# Reading an antibody interface with a peptidoglycan hydrolase

The target was a peptidoglycan hydrolase from Gammaproteobacteria: MAGVDWRWPTAGAVARAFDASAARRGIGIRGQAGQTVVAAADGEVVYSGTALIGYGELIIIKHSATMLSAYGHNRRRLVAEGARVRAGQPIGEMGLDETDQAVLHFEIRRNGEPENPLEFLPPRD

The starting binder was an antibody Fv: VH: EVQLVESGGGLVQPGGSLRLSCATSGYTISLRSMHWVRQAPGKGLEWVASIFKLLNIENYNQRFKGRFTISLDKSKRTAYLQMNSLRAEDTAVYYCASTDHEVIKYWGQGTLVTVSS VL: DIQMTQSPSSLSASVGDRVTITCRASQSVIISGKNFLHWYQQKPGKAPKVLISYASSLQSGVPSRFSGSGSGTDFTLTISSLQPEDFATYYCQHGDLNLSTFGQGTKVEIK

A model of the two together, with the target as the first chain:
């Protein structure tokens, strides 16, 4: 959408759905601790750090003038701020959320506003 | 160099409203969040609110019960604090501040808000 | 909410003295192996200035007589040889990009 070719950032089922009315600003994708997390689209890493409560180890990638993606609850970040990445490139390893579940928190943002990632990500089986 | 300049302070009656502004210069996209911190006369520092620029995530000190709203106009490089239903205890110097990476480092000189009849 | 408690509230000391200020957090301030605890100096009529970040990292331009130590919940700011220009109020602060909490401050007066 908007010239960005999205792919899934990690394997696994969607365990938590987007719901703006319930303050769920993205989706949770269940996997295993240490599981590879990849860039969902080409872009530049604009944040790689730990300083946002509720997101854990966090990577944010800018894909266009309007589009960002965010990758929360990594146990390890493989990319630093300023890095250019391609879709499918490893950027992190899945960690645990605040309830000790192996779940990637994934957001897509348009002009800073959260959107439902399922409207952008390709269909799954 | 990063500079922050607060404005919009002054005398206001209880129950009134005031919008503070924080103009920034030397500011780059890598500076990540803006904060408002206040200091009542003779008292310590009290955090008021923050905004994380990349995701527009706002957080507030719960003591203000939703009376204050932080916002950011990226095109004007200006942060705002909208203060409503002001009370005498809101009398303070209000600082805007921004981070270097994850640490609050850059501060304005403050703007005085006086709430009295 | 994490609460930050400083001790003492104030102190008086002579030039050359070693000064110690403590800060206790109500719960651990460690996030991903880093102590999100910072120390600030504020002189009358001026905005605060960060002295030490992440418990022990001295900011550029800050004299080496300032040092920080501690981890988790208990932290100390030390001034090894107090100078007249160190008359100020000192704050510990826990915070990240999103949230911030300051200690109540410690006023240091030179005898």

Binder residues are marked HC (heavy chain) or LC (light chain), and numbering runs sequentially along each chain. All structures and binding effects described here were predicted by computation, and none was measured in a laboratory.

The site combined strands and loops. The target's strands presented Val46, Tyr47, Ile60 and Arg109, while a loop supplied a largely nonpolar stretch of Ala51, Leu52, Ile53 and Tyr55. Other loops carried the acidic Glu81 and Glu113. Each mutant was made from the working design, the best one up to that point, and compared with it.

## CDR-H1 and CDR-L3

The first mutant changed HC Ser30 to Tyr in CDR-H1, where the serine had no lasting contact with the target. Predicted binding was essentially unchanged, and serine stayed. The tyrosine found no partner either, which suggests that this position lay outside the interface, although elsewhere HC Asn56 gained a hydrogen bond to target Glu113.

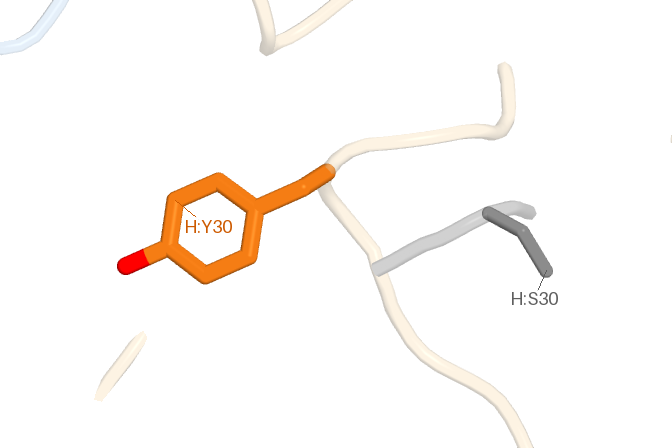
HC Ser30 to Tyr, with the old binder overlaid on the new pose, the old side chain gray and the new one orange; target residues, blue in close-ups, are too distant to appear. Each close-up shows one of several predicted models, with close polar atoms joined by dashes; the text follows the consensus of the predictions, so the two can differ.

In CDR-L3, LC Leu99 to Phe replaced a side chain that rested against target Ile53. The predicted effect was about neutral, so leucine was retained. The ring made no steady contact, implying that the original one contributed little.

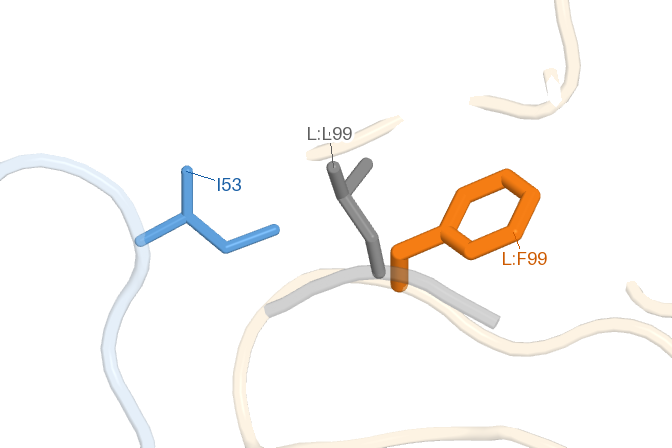
LC Leu99 to Phe, beside target Ile53.

HC Arg32 to Met altered a CDR-H1 residue that lay against target Tyr47 and formed a salt bridge with target Glu81. The replacement was predicted to boost binding, and this mutant became the working design. Methionine kept the Tyr47 contact without the salt bridge, while HC Asn56 gained contacts with target Asn111, Gly112 and Glu113. A salt bridge may barely repay the cost of stripping water from its charges, so an uncharged side chain long enough to reach Tyr47 perhaps served better.

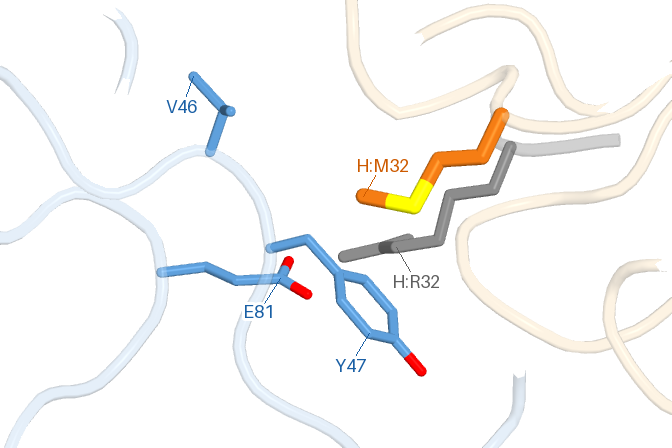
HC Arg32 to Met, with target Val46, Tyr47 and Glu81.

## CDR-H2 and the light-chain loops

One mutant combined HC Ile57 to Leu, LC Lys34 to His and LC Leu97 to Tyr. The isoleucine had touched target Tyr55, and the lysine had grazed target Thr50. LC Leu97 had contacted target Tyr47 and Ala51, sharing a backbone-to-backbone hydrogen bond with the latter.

Predicted binding was much weaker, and the set was discarded. HC Leu57 still met Tyr55, LC His34 had no stable partner, and LC Tyr97 lay against target Tyr47 and Leu52 without the bond to Ala51. HC Asn56 and HC His101 also lost hydrogen bonds. Disturbed backbone pairing was a plausible cause, but this mutant could not separate the three replacements.

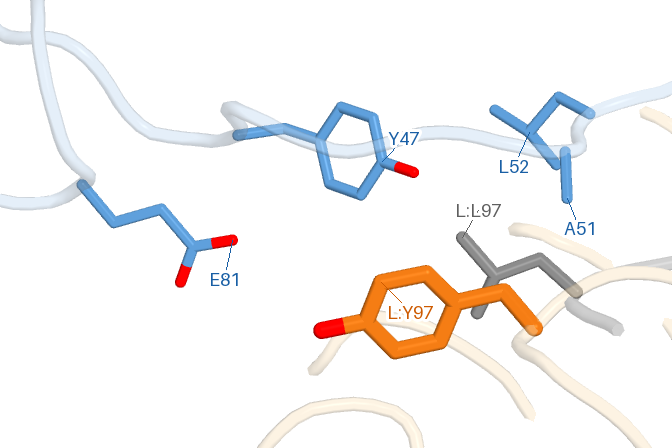
LC Leu97 to Tyr, with target Tyr47, Ala51, Leu52 and Glu81.

HC Asn56 to Asp changed a CDR-H2 residue that touched target Gly112 and hydrogen-bonded to target Glu113 and the backbone of target Asn111. The predicted effect was negative, and asparagine stayed. Aspartate lost those contacts and placed a negative charge near Glu113. Repulsion, together with the loss of the amide's ability to donate hydrogen bonds, probably explained the result.

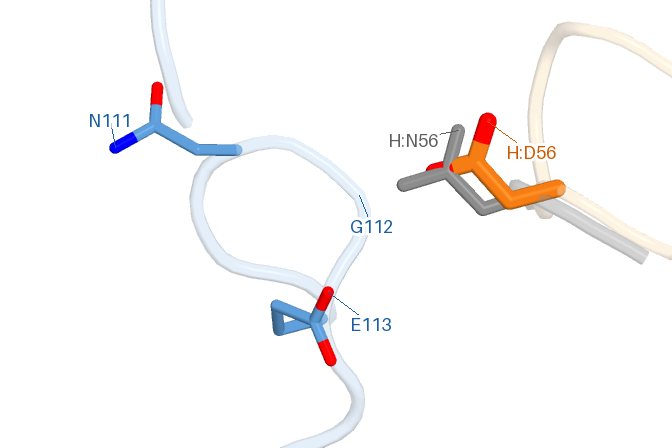
HC Asn56 to Asp, near target Asn111, Gly112 and Glu113.

In the same loop, HC Phe52 to His replaced a ring seated on target Leu52 and Ile60. This was predicted to diminish binding sharply and was rejected. The binder could not be placed reliably, leaving no contacts to interpret. A smaller, more polar ring may have suited these aliphatic partners poorly.

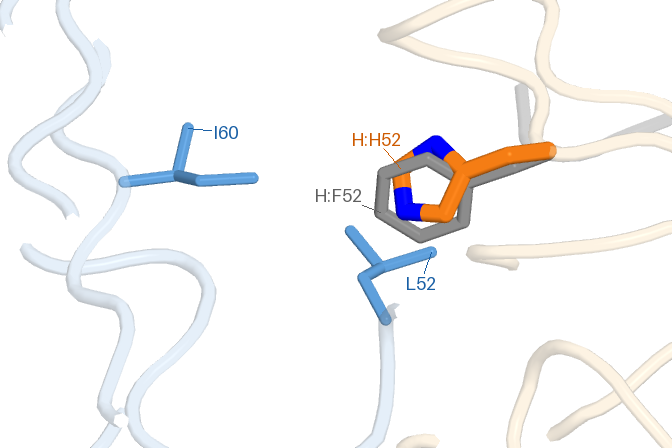
HC Phe52 to His, with target Leu52 and Ile60.

HC Phe52 to Tyr added a hydroxyl to the ring over that same target pair. Predicted binding was far weaker, so phenylalanine remained. Tyrosine still touched both residues, but HC Leu54 lost target Ile60, and HC Asn56 lost its bond to target Asn111. The hydroxyl may have been hard to accommodate in a snug nonpolar patch, unsettling its neighbours.

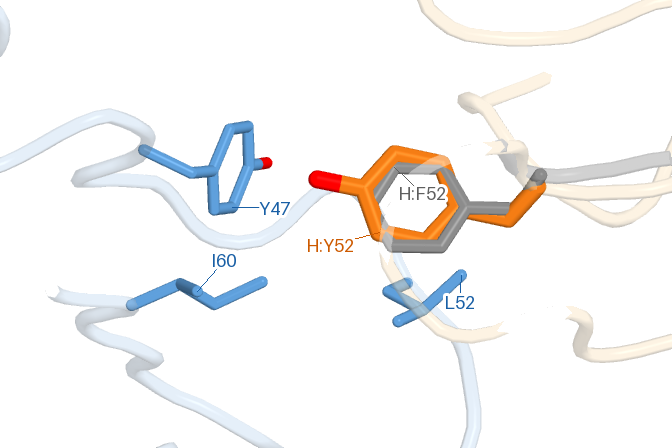
HC Phe52 to Tyr, with target Tyr47, Leu52 and Ile60.

In CDR-L1, LC Phe36 to Leu exchanged a ring that leaned on target Ala51. The replacement was predicted to diminish binding and was dropped. Leucine made no persistent contact, HC Glu102 lost its hydrogen bond to target Tyr47, and HC Asn56 lost its hold on target Asn111 and Gly112. The ring's bulk probably helped position the binder beyond its immediate contact.

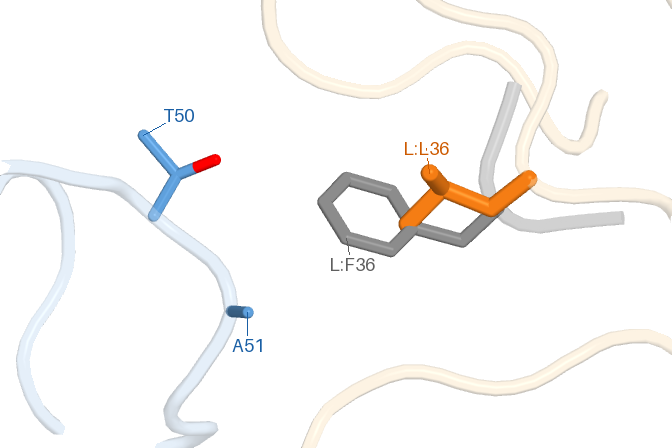
LC Phe36 to Leu, beside target Thr50 and Ala51.

HC Phe52 to Met put a flexible chain in place of the ring on target Leu52 and Ile60. Predicted binding was weaker, and the working design stood. Methionine reached only Leu52, and although HC Ile57 now touched that residue too, HC Asn56 and LC Phe36 lost contacts. The setback was milder than with histidine or tyrosine, suggesting that this position needed nonpolar character first and phenylalanine's shape second.

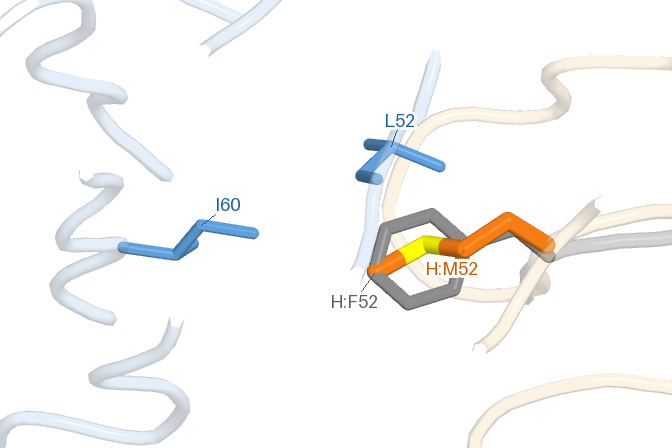
HC Phe52 to Met, with target Leu52 and Ile60.

## Around target Tyr47 and Tyr55

HC Met32 to Val shortened the side chain lying against target Tyr47. The predicted effect was negative, so methionine was kept. Valine only brushed the ring, and HC Asn56 lost its bond to target Asn111. A short, branched residue apparently lacked the necessary reach.

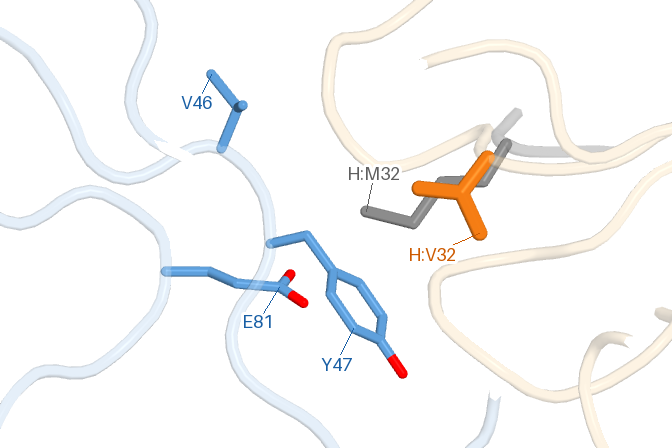
HC Met32 to Val, with target Val46, Tyr47 and Glu81.

HC Ile57 to Leu, now made alone, reshaped the residue touching target Tyr55. Predicted binding was stronger, and leucine entered the working design. It kept Tyr55 and also reached target Arg25 and Leu52. Moving the branch point outward probably improved the fit. This result also pointed to the LC replacements as the likelier trouble in the earlier triple mutant.

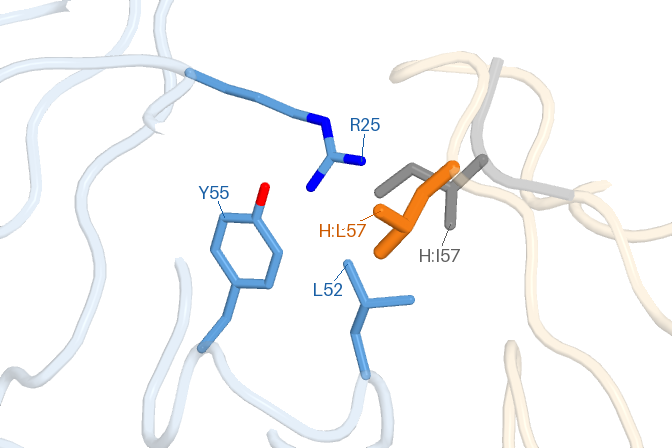
HC Ile57 to Leu, among target Arg25, Leu52 and Tyr55.

## The nonpolar loop and adjoining strands

LC Asp96 to Leu changed a CDR-L3 residue in contact with target Ala51 and Ile53. The predicted effect was strongly negative, and the mutant was set aside. The binder shifted, leaving the leucine without a steady partner. New contacts formed elsewhere, but HC Met32 left target Tyr47, HC Leu54 left target Leu68, and HC His101 lost its hydrogen bond to target Glu81. In this background, leucine seemed to favor a poorer overall placement.

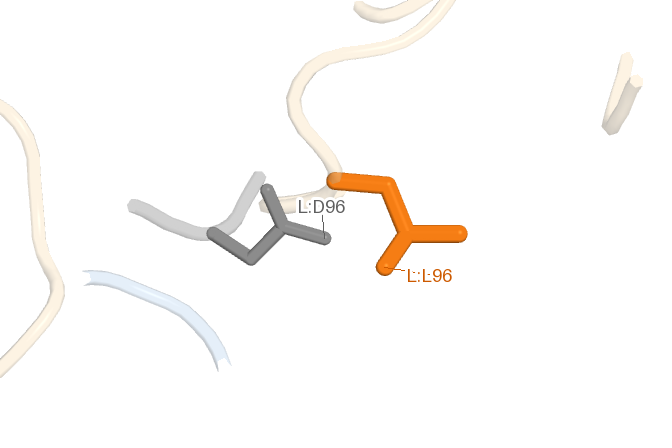
LC Asp96 to Leu, with the old binder overlaid on the new pose and no target residue near enough to draw.

LC Asn98 to Asp introduced a charge where asparagine had touched target Leu52 and Ile53 and hydrogen-bonded to the Ile53 backbone. Binding was predicted to weaken, so asparagine remained. Aspartate preserved the hydrogen bond and the Leu52 contact but no longer packed against Ile53. A carboxylate was probably costlier than an amide to bury beside these nonpolar residues.

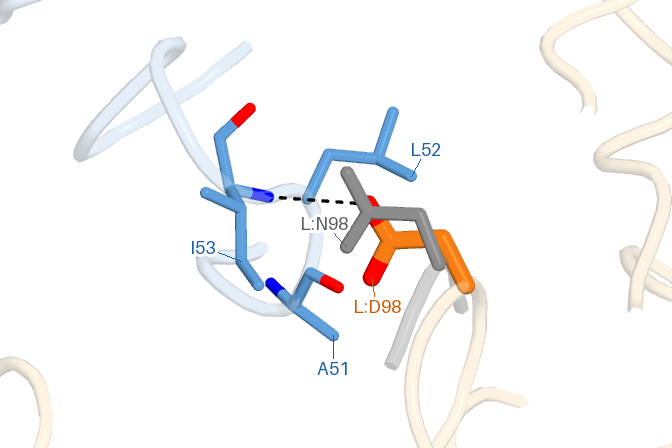
LC Asn98 to Asp, with target Ala51, Leu52 and Ile53.

HC Leu55 to Tyr enlarged a residue that nestled among target Tyr55, Ile60 and Arg109 and bonded to Arg109 through its own backbone. The replacement was predicted to diminish binding greatly and was not kept. No dependable model of the complex emerged, so crowding by the larger ring was only a possible explanation.

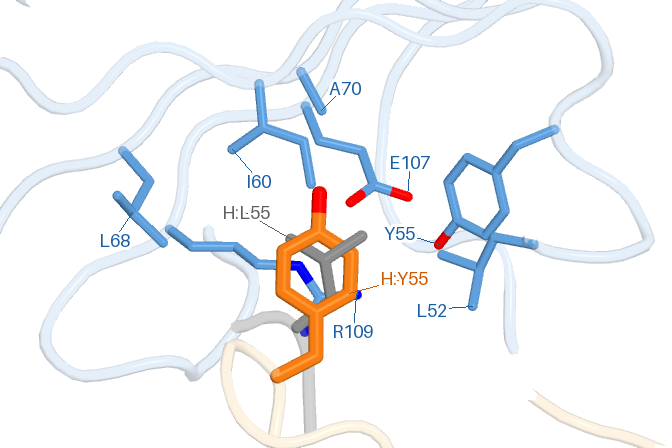
HC Leu55 to Tyr, among target residues including Tyr55, Ile60, Leu68, Glu107 and Arg109.

Another mutant combined HC Met32 to Tyr, HC Glu58 to Lys and LC Asp96 to Leu. The methionine had contacted target Tyr47, the glutamate had no regular partner, and the aspartate had touched target Ala51 and Ile53.

Together they were predicted to boost binding, and all three were carried forward. HC Tyr32 lay against target Val46 and Tyr47 and hydrogen-bonded to the Val46 backbone and target Glu81. HC Lys58 made no steady contact, LC Leu96 now held Ala51 and Ile53, and HC Asn56 lost target Gly112. The tyrosine's blend of packing and hydrogen bonding may have steadied the complex, but no single replacement could be credited. The effect of LC Leu96 apparently depended on its background.

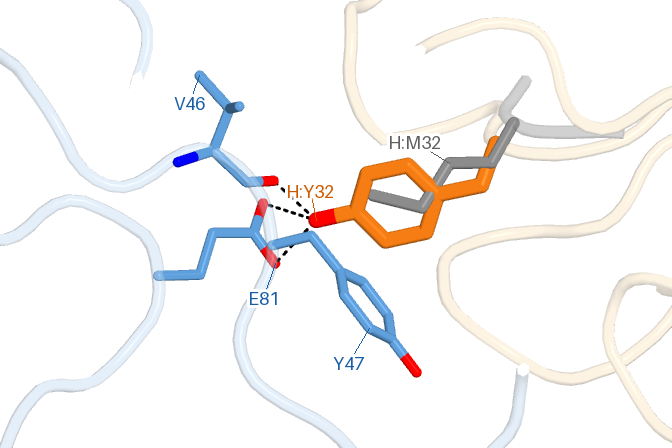
HC Met32 to Tyr, with target Val46, Tyr47 and Glu81.

## The whole interface

That mutant was the best design overall, with predicted binding far stronger than at the start. It carried HC Tyr32, HC Leu57, HC Lys58 and LC Leu96.

Its sequence was: VH: EVQLVESGGGLVQPGGSLRLSCATSGYTISLYSMHWVRQAPGKGLEWVASIFKLLNLKNYNQRFKGRFTISLDKSKRTAYLQMNSLRAEDTAVYYCASTDHEVIKYWGQGTLVTVSS VL: DIQMTQSPSSLSASVGDRVTITCRASQSVIISGKNFLHWYQQKPGKAPKVLISYASSLQSGVPSRFSGSGSGTDFTLTISSLQPEDFATYYCQHGLLNLSTFGQGTKVEIK

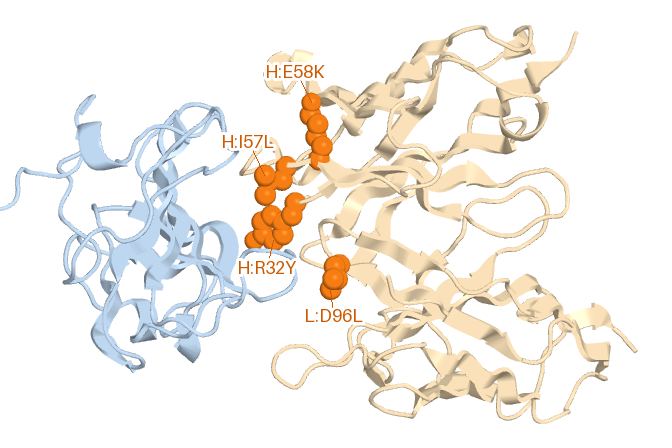
The final complex, with the target pale blue, the binder pale orange and the side chains that differ from the start as orange spheres.

The predictions favored a nonpolar CDR-H2 surface over target Leu52, Tyr55 and Ile60, built from HC Phe52 and leucines at HC 54, 55 and 57. At HC 32 they favored an uncharged side chain able to reach target Tyr47, either methionine or, in the final combination, tyrosine. Target Ala51 was held by the ring of LC Phe36 and by backbone pairing with LC Leu97, while neutral amides suited HC 56 and LC 98.

The predictions argued against negative charge at those two amide positions, polar rings or methionine at HC 52, tyrosine at HC 55, and smaller side chains at HC 32 or LC 36. Leucine at LC 96 was disfavored alone and was accommodated only alongside HC Tyr32 and HC Lys58.